Engineer: A histidine sits between the two cysteines of the metal-binding motif in our target, the copper chaperone CopZ from Staphylococcus aureus.

The target sequence is: MSQEILNVEGMSCGHCKSAVESALNNIDGVTSADVNLENGQVSVQYDDSKVAVSQMKDAIEDQGYDVV

The starting antibody Fv is: VH: QVQLVESGGGVVRPGRSLRLSCAASGFTLSDYDMNWVRQAPGKGLEWVAYISDDGSSTYYRDSVKGRFTISRDDSKNTLYLQMNSLRTEDTAVYYCARFVYGYDTSRGQGISDAVWGLGTTVTVSS VL: DIVMTQSPLSLSVTPGEPASISCRSSQSLLLPNGLNNLDWYLQKPGHSPQLLIYLASRRISGVPDRFSGSGSGTEYTLKISRVEAEDVGVYYCMQEDLYRYTFGQGTKLEIK

Modelled complex:
């Protein structure tokens, strides 16, 4: 099991947090996703044999937020 | 069913303390950010305090900052509000609340209602 | 802090007639994903608040479709197409920004 911390711009509310966490948790191989709105960080626990970091970034960007 | 029940309200003199409790049932409290909201007699709703699901972040309305402390004990599925140095303007019904968590509703999935307790009354008078 | 201003503060409506309540925010509530972060609550007499509409326009399950929300940016409206007796109470708009929440002053809806 691996962990990735992604820096994400534009998340300012609980709806933003929920959208990102849901999108990430729907990826096969992601076991948890936790958004911190205060610092804009998203912590993802995942199986690196099933999911690549690029898929996580794509899922977040599909919700309208920029991964930096 | 999903429920929040507040307790610990009462009548106290200014300068005293009270601790409110909010017992959650039907859901796991540690999955959610939680809030306290109050309502003075005949007045509107006023947000008081926020705590994140993991307890790492807390925020307060300016008028209570430094006097009130929100906390959670996830092993007891319970939210708390410690209220120190109470003032007459703190007189209100206090609700604990799980706000909206129905995200990604543009896809028509994951909609869940906000949950509010029944409230507990705090009266601060000399 | 973001200030939420409701109008009118009180409204008396004949049953079966429409009602409209507005909410203005001191800052835009538009999210980067194009949704507007504004919720509407109803507090019926003697009850705790209940959520009606979230993200400006989305009804919670069980809320009748005579309730509709609209608006964008700093201007939002809750409409009831045909007011019924069960709609009596105080309506609040609410916003959230970085874990800080503010409510409008409330609009009391009464039946004539």
């Amino acid at each position: 099991m691996s962990q990735e911390i992604l820096n994400v711009e534009g998340m300012s509310c609980g709806h933003c947090k929920s959208a990102v966490e849901s999108a990430l948790n729907n990826i096969d191989g992601v076991t948890s996703a936790d958004v911190n709105l205060e610092n804009g960080q998203v912590s993802v626990q995942y199986d690196d044999s099933k999911v690549a970091v690029s898929q996580m970034k794509d899922a977040i960007e599909d919700q309208g937020y920029d991964v930096v | 069913q999903v429920q929040l029940v507040e307790s610990g309200g009462g009548v106290v003199r200014p300068g005293r303390s009270l601790r409110l409790s909010c017992a959650a049932s039907g859901f796991t409290l540690s999955d959610y950010d939680m809030n306290w909201v109050r309502q003075a007699p005949g007045k509107g709703l006023e947000w008081v305090a926020y705590i994140s699901d993991d307890g790492s972040s807390t925020y307060y309305r300016d008028s209570v900052k430094g006097r009130f402390t929100i906390s959670r004990d996830d092993s007891k599925n319970t939210l708390y509000l410690q209220m120190n140095s109470l003032r007459t303007e703190d007189t209100a019904v206090y609700y604990c609340a799980r706000f909206v968590y129905g995200y990604d509703t543009s896809r028509g999935q994951g909609i869940s209602d906000a949950v509010w307790g029944l409230g507990t009354t705090v009266t601060v008078s000399s | 802090d973001i200030v939420m201003t409701q109008s009118p503060l009180s409204l008396s409506v004949t049953p079966g007639e429409p009602a409209s309540i507005s909410c203005r925010s001191s800052q835009s509530l538009l999210l980067p994903n194009g949704l507007n972060n504004l919720d509407w609550y109803l507090q019926k007499p003697g009850h705790s608040p209940q959520l009606l509409i979230y993200l400006a326009s989305r009804r919670i399950s069980g809320v009748p479709d005579r309730f509709s929300g609209s608006g964008s940016g700093t201007e939002y409206t809750l409409k009831i197409s045909r007011v019924e007796a069960e709609d009596v109470g105080v309506y609040y708009c609410m916003q959230e920004d970085l874990y800080r929440y503010t409510f409008g002053q409330g609009t009391k809806l009464e039946i004539k």

Analyst: Every structure and outcome here comes from computation, and none has been measured. The starting design has no reliably predicted position on CopZ. Numbering runs sequentially along each chain, without an antibody scheme.

Engineer: What does light-chain aspartate 97 to leucine do?

Analyst: It is predicted to be harmless but no help, and is not kept. With either an acid or a hydrophobic branch at this CDR-L3 position, the antibody's placement remains uncertain.

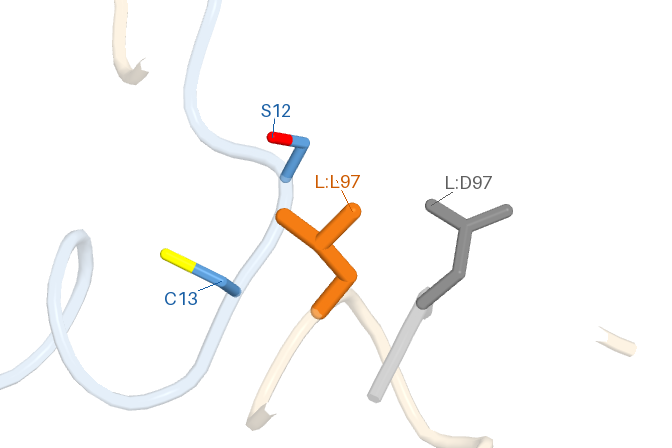
Light-chain aspartate 97 to leucine near CopZ Ser12 and Cys13, with the old side chain gray, the new one orange and target residues blue. Here and below, any dashes link polar atoms that lie close in one sampled model; the text follows the consensus of the predictions, so the two can differ.

Engineer: And light-chain aspartate 97 to tyrosine?

Analyst: The modelled interaction gets stronger, making this the best design so far. A defined pose appears, with the tyrosine against CopZ Ser12. Its broad ring may offer that loop a surface that leucine does not.

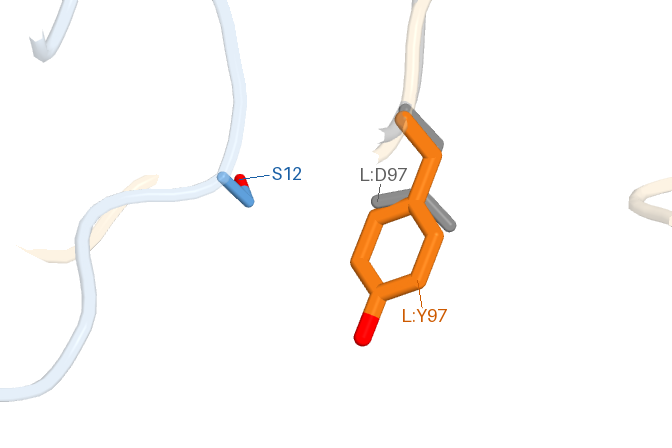
Light-chain aspartate 97 to tyrosine beside CopZ Ser12.

Engineer: What about heavy-chain glycine 110 to leucine with aspartate 113 to glutamate?

Analyst: The calculation is indifferent, so neither is kept. Both CDR-H3 positions start without stable target contacts, and only the leucine comes to graze CopZ His15. Heavy-chain Tyr103 trades CopZ Ala19 for His15, while light-chain Tyr99 loses contacts with CopZ Leu37 and Glu38.

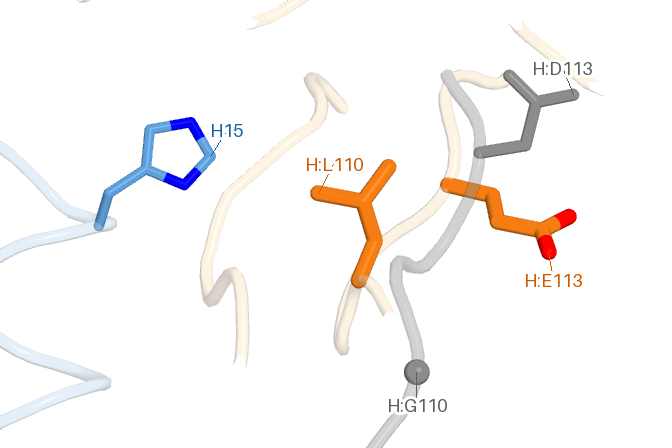
Heavy-chain glycine 110 to leucine and aspartate 113 to glutamate with CopZ His15, the old binder overlaid on the new pose.

Engineer: And heavy-chain serine 106 to glutamate with glycine 110 to leucine?

Analyst: The modelled interface improves greatly, and both are carried forward. Where glycine offered no side chain, leucine rests on CopZ Ser18 and Ala19, and heavy-chain Tyr101 gains packing against CopZ His15. Position 106 has no lasting contact before or after. Covering small helix residues plausibly helps, but the previous mutant had this leucine without benefit, so it cannot take sole credit.

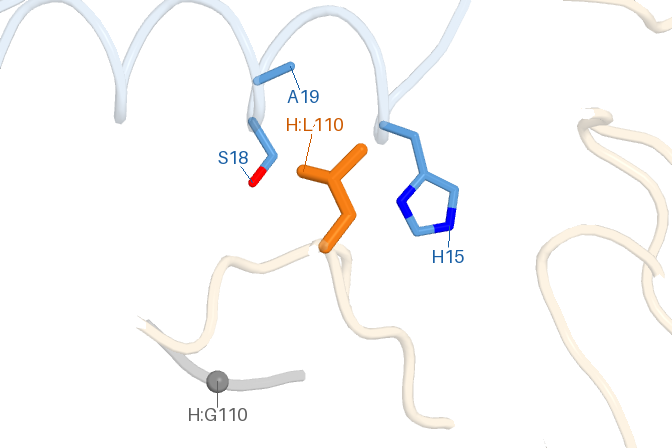
Heavy-chain glycine 110 to leucine near CopZ His15, Ser18 and Ala19, the old binder overlaid on the new pose.

Engineer: How does heavy-chain threonine 58 to serine with isoleucine 111 to leucine fare?

Analyst: It is predicted to destabilize the complex severely and is dropped. Position 58, in CDR-H2, stays off the target, while residue 111 shifts its faint contact from CopZ His15 to Ser18. Heavy-chain Tyr101 and Tyr103 lose their packing on CopZ His15 and Ser22, and new backbone hydrogen bonds to that histidine apparently do not compensate.

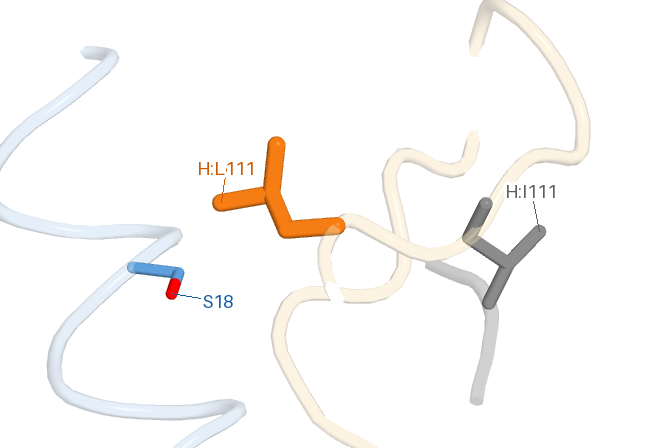
Heavy-chain isoleucine 111 to leucine near CopZ Ser18, the old binder overlaid on the new pose.

Engineer: Suppose heavy-chain threonine 58 to serine comes with arginine 107 to lysine?

Analyst: That pair is predicted to be harmless, though it is not adopted. Neither position engages CopZ, and contacts elsewhere are both gained and lost. This casts suspicion on the leucine in the previous mutant.

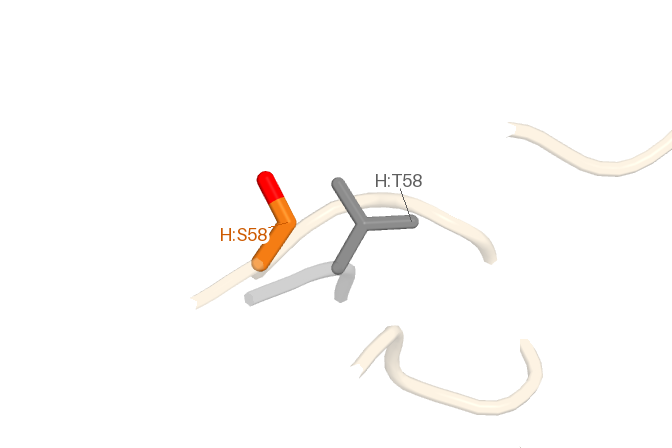
Heavy-chain threonine 58 to serine, with no target residue close enough to draw.

Engineer: What about heavy-chain glycine 102 to serine with isoleucine 111 to leucine?

Analyst: The calculation slightly disfavors it, so it is set aside. Residue 102 keeps its backbone hydrogen bond to CopZ Ser18, and residue 111 still brushes CopZ His15. The contacts do not explain the small decline.

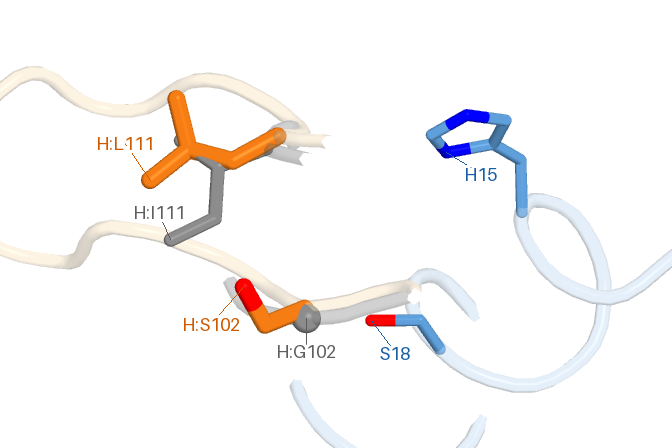
Heavy-chain glycine 102 to serine and isoleucine 111 to leucine near CopZ His15 and Ser18.

Engineer: And light-chain proline 32 to serine with asparagine 37 to threonine?

Analyst: The modelled interface deteriorates sharply, and the pair is rejected. In CDR-L1, the proline lay against CopZ Gly10 and Tyr65, and the asparagine skimmed CopZ Cys13 and His15. Now no dependable pose remains. Losing proline's rigid, nonpolar ring could be responsible, but the two substitutions are not separated.

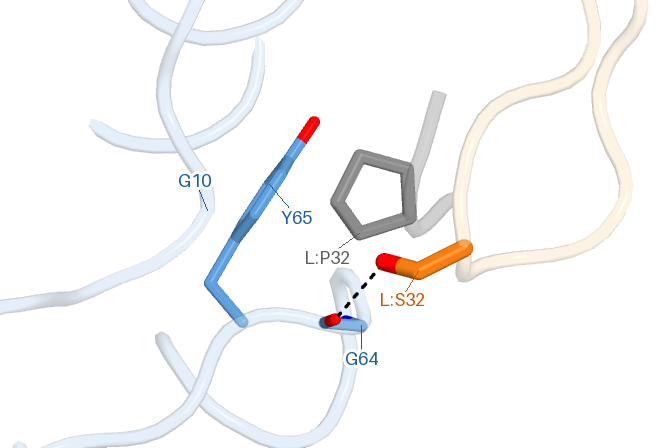
Light-chain proline 32 to serine near CopZ Gly10, Gly64 and Tyr65.

Engineer: What happens with heavy-chain isoleucine 111 to leucine plus light-chain tyrosine 97 to aspartate?

Analyst: This is predicted to be very harmful and is discarded. The isoleucine grazed CopZ His15 and the tyrosine covered CopZ Ser12, whereas the mutant cannot be placed reliably. Either change, or their combination, could be the cause.

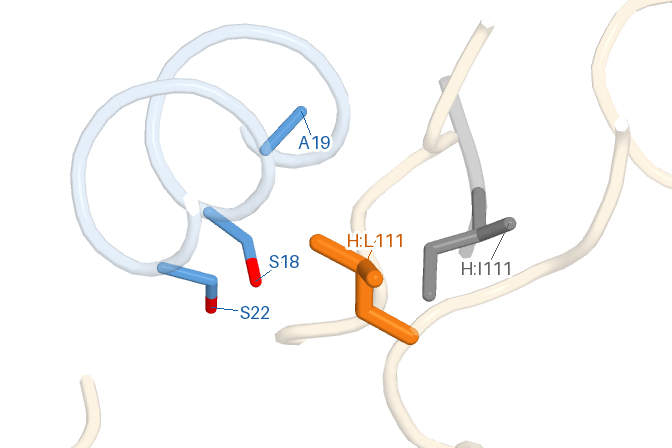
Heavy-chain isoleucine 111 to leucine with CopZ Ser18, Ala19 and Ser22, the old binder overlaid on the new pose.

Engineer: How about heavy-chain serine 57 to threonine with arginine 107 to lysine?

Analyst: It is slightly favored by the calculation and becomes the best design so far. Unlike serine, the CDR-H2 threonine just reaches CopZ Glu38, while residue 107 remains unengaged. Light-chain Tyr99 gains packing on CopZ Gly14, but heavy-chain Tyr59 loses its hydrogen bond and packing with Glu38. Neither substitution clearly accounts for the gain.

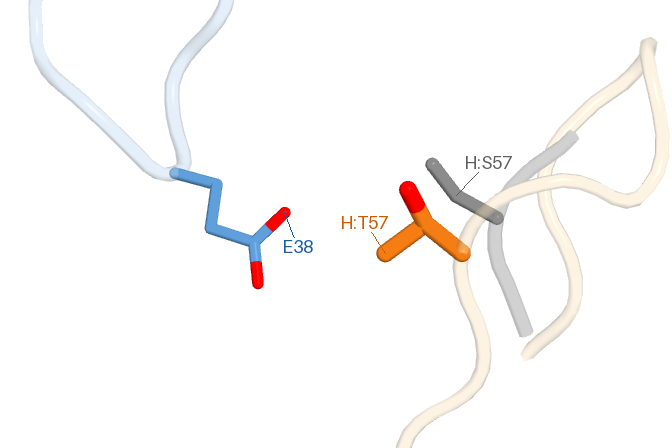
Heavy-chain serine 57 to threonine near CopZ Glu38.

Engineer: And heavy-chain glycine 102 to serine with light-chain isoleucine 60 to leucine?

Analyst: The modelled interaction gets much weaker, so neither stays. Residue 102 touches CopZ Ser18 lightly either way, and residue 60 stays out of contact. Heavy-chain Tyr101, Tyr103 and Leu110 each lose some packing on the target helix. Heavy-chain Asp33 gains a salt bridge to CopZ Lys17, but heavy-chain Asp53 approaches CopZ Asp34, which may repel it.

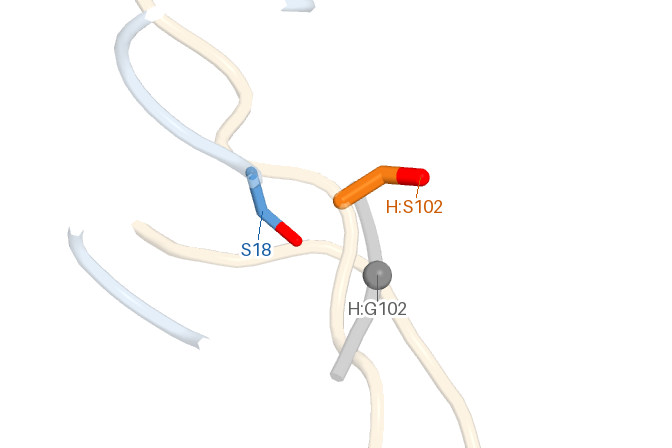
Heavy-chain glycine 102 to serine near CopZ Ser18.

Engineer: What does light-chain leucine 98 to glutamine do?

Analyst: The modelled interface holds level, and leucine is retained. Both residues pack against CopZ Ser12 and share a backbone-to-backbone hydrogen bond with it. Glutamine replaces packing on CopZ Leu37 with a hydrogen bond to its backbone, apparently an even trade.

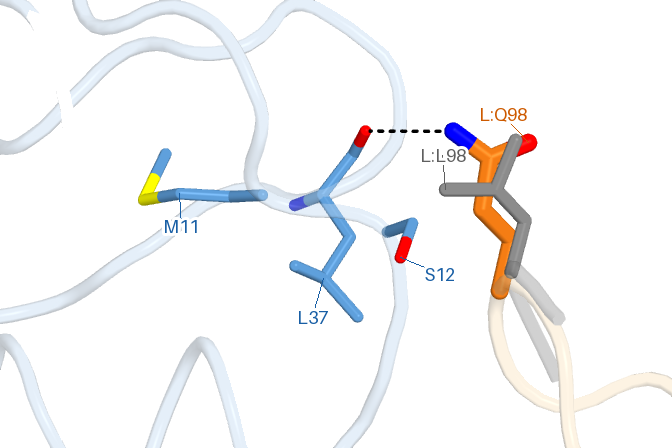
Light-chain leucine 98 to glutamine near CopZ Met11, Ser12 and Leu37.

Engineer: And light-chain tyrosine 99 to methionine?

Analyst: It is predicted to be harmless, without a gain to carry forward. Methionine gives up CopZ Gly14 but still lies against CopZ Leu37, suggesting that a flexible nonpolar chain can stand in for the ring. Heavy-chain Tyr59 also regains its contacts with CopZ Glu38.

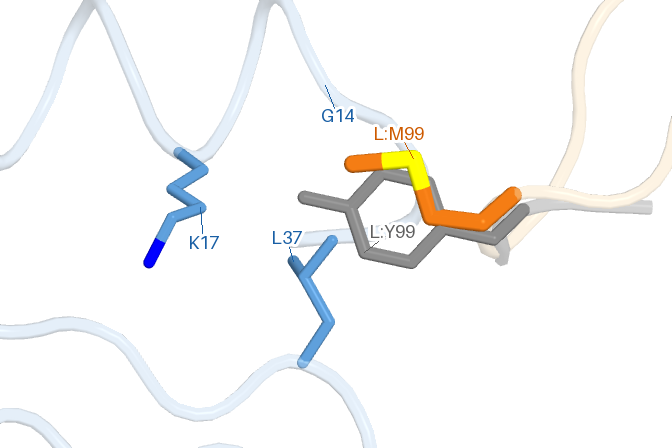
Light-chain tyrosine 99 to methionine near CopZ Gly14, Lys17 and Leu37.

Engineer: What about light-chain leucine 55 to isoleucine?

Analyst: That is predicted to destabilize the complex, so leucine stays. Both side chains meet CopZ His15 from CDR-L2, but heavy-chain Leu110 loses its packing on CopZ Ser18. Branching closer to the backbone may alter how the histidine and its helix sit between the chains.

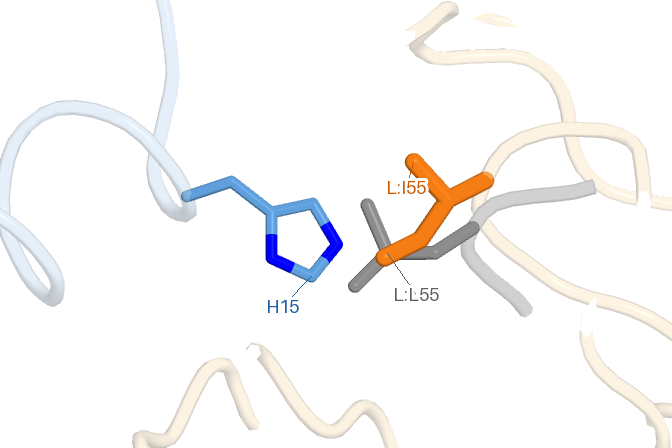
Light-chain leucine 55 to isoleucine beside CopZ His15.

Engineer: And light-chain asparagine 33 to aspartate with tyrosine 97 to histidine?

Analyst: The calculation shows no real preference, and the pair is left out. Residue 33 skims CopZ Ala19, Gln63 and Tyr65 with or without a charge. The smaller histidine ring only grazes CopZ Ser12, so close packing there seems dispensable in this design.

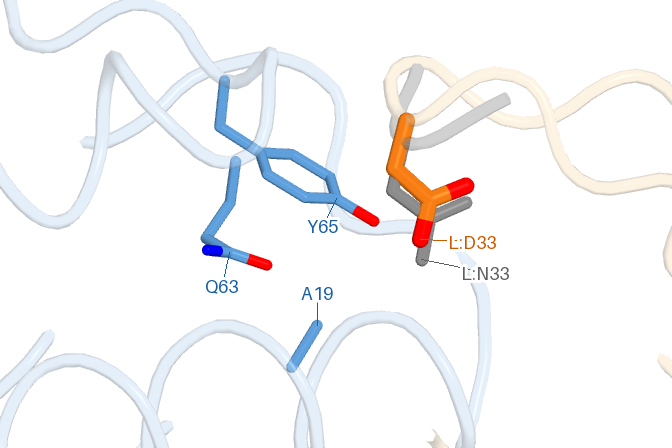
Light-chain asparagine 33 to aspartate near CopZ Ala19, Gln63 and Tyr65.

Engineer: How does heavy-chain isoleucine 111 to histidine fare?

Analyst: It is strongly disfavored by the calculation and is not kept. The faint contact with CopZ His15 disappears, and heavy-chain Tyr101, Tyr103 and Leu110 lose packing on CopZ His15, Ser22 and Ser18, respectively. Since this substitution comes alone, it suggests that isoleucine supports the shape of CDR-H3 despite hardly meeting the target.

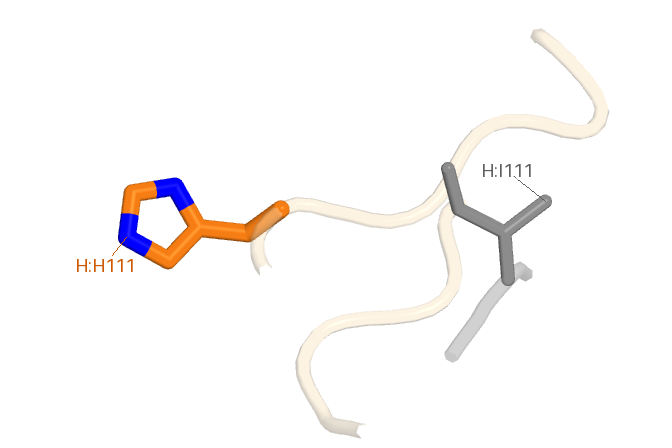
Heavy-chain isoleucine 111 to histidine, the old binder overlaid on the new pose, with no target residue close enough to draw.

Engineer: What about heavy-chain tyrosine 59 to histidine?

Analyst: The modelled interaction is about as strong as before, and tyrosine remains. Histidine turns a glancing contact with CopZ Glu38 into a hydrogen bond, while light-chain Tyr99 shifts from CopZ Gly14 to Glu38. Bonding to this glutamate may do little more than replace water.

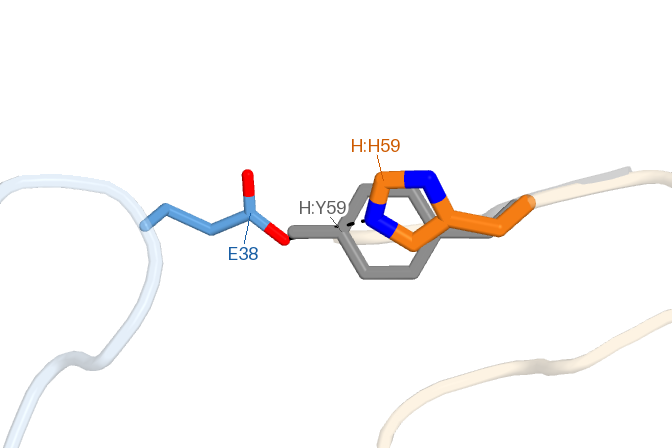
Heavy-chain tyrosine 59 to histidine beside CopZ Glu38.

Engineer: And heavy-chain lysine 107 to arginine with light-chain tyrosine 97 to aspartate?

Analyst: These reversions are predicted to be harmless together, but are not adopted. Residue 107 still has no stable contact, and aspartate only brushes CopZ Ser12, where tyrosine packed. The tyrosine that helped establish a pose seems unnecessary here, perhaps because other contacts now hold it.

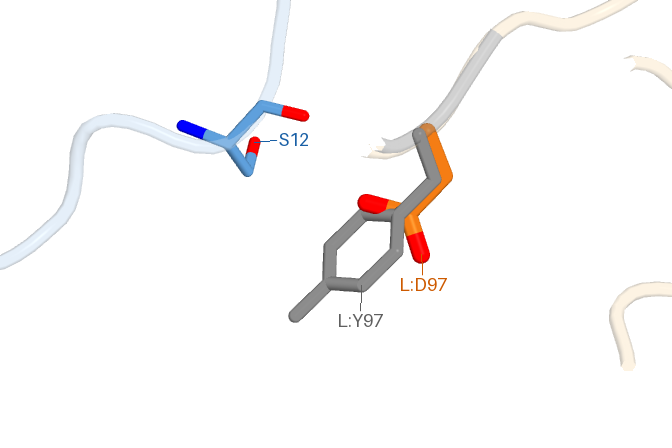
Light-chain tyrosine 97 to aspartate beside CopZ Ser12.

Engineer: What about heavy-chain glycine 102 to serine with light-chain arginine 58 to asparagine?

Analyst: The modelled interface deteriorates, and both are dropped. Residue 102 goes from grazing CopZ Ser18 to a backbone hydrogen bond with it, residue 58 stays off the target, and light-chain Leu31 loses its packing on CopZ Cys16. Every mutant with this serine is disfavored, so glycine's flexibility may matter, although the serine never appears alone.

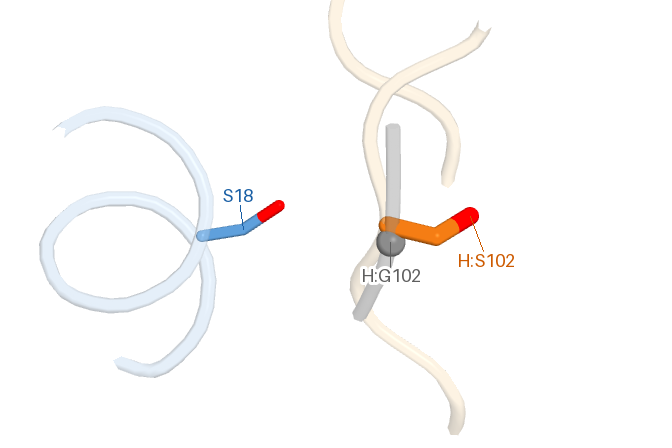
Heavy-chain glycine 102 to serine beside CopZ Ser18.

Engineer: Which design comes out best overall?

Analyst: The one combining light-chain Tyr97 with heavy-chain Thr57, Glu106, Lys107 and Leu110. The calculation favors it by a wide margin over the start, with moderate confidence in its interface.

Its sequence is: VH: QVQLVESGGGVVRPGRSLRLSCAASGFTLSDYDMNWVRQAPGKGLEWVAYISDDGSTTYYRDSVKGRFTISRDDSKNTLYLQMNSLRTEDTAVYYCARFVYGYDTEKGQLISDAVWGLGTTVTVSS VL: DIVMTQSPLSLSVTPGEPASISCRSSQSLLLPNGLNNLDWYLQKPGHSPQLLIYLASRRISGVPDRFSGSGSGTEYTLKISRVEAEDVGVYYCMQEYLYRYTFGQGTKLEIK

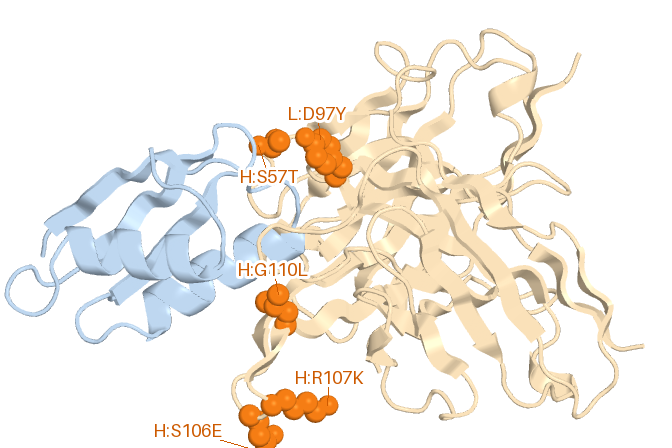
The whole final complex, with CopZ pale blue, the antibody pale orange and side chains that differ from the start as orange spheres.

Engineer: So what does this target want from a binder?

Analyst: The predictions favor aromatic and nonpolar cover along the helix from CopZ Gly14 to Ser22. Heavy-chain Tyr101 and Leu110 and light-chain Leu55 gather around CopZ His15, with Leu110 also covering Ser18 and Ala19, and heavy-chain Tyr103 reaching Ser22.

Around the target's cysteine loop, light-chain Leu31 meets Cys13 and Cys16, light-chain Pro32 meets Gly10 and Tyr65, and light-chain Glu96 hydrogen-bonds to the Gly14 backbone. The light-chain positions after it are more permissive. Tyrosine at 97 helps initially but is later replaceable, 98 bonds to CopZ Ser12 through its backbone as leucine or glutamine, and 99 packs against CopZ Leu37 as tyrosine or methionine.

The predictions favor keeping heavy-chain Ile111 and light-chain Leu55 and, on paired evidence only, heavy-chain Gly102 and light-chain Pro32 and Asn37. Extra hydrogen bonds to CopZ Glu38 bring no computed gain, and the trade to avoid is giving up CDR-H3 packing on the helix for new polar contacts.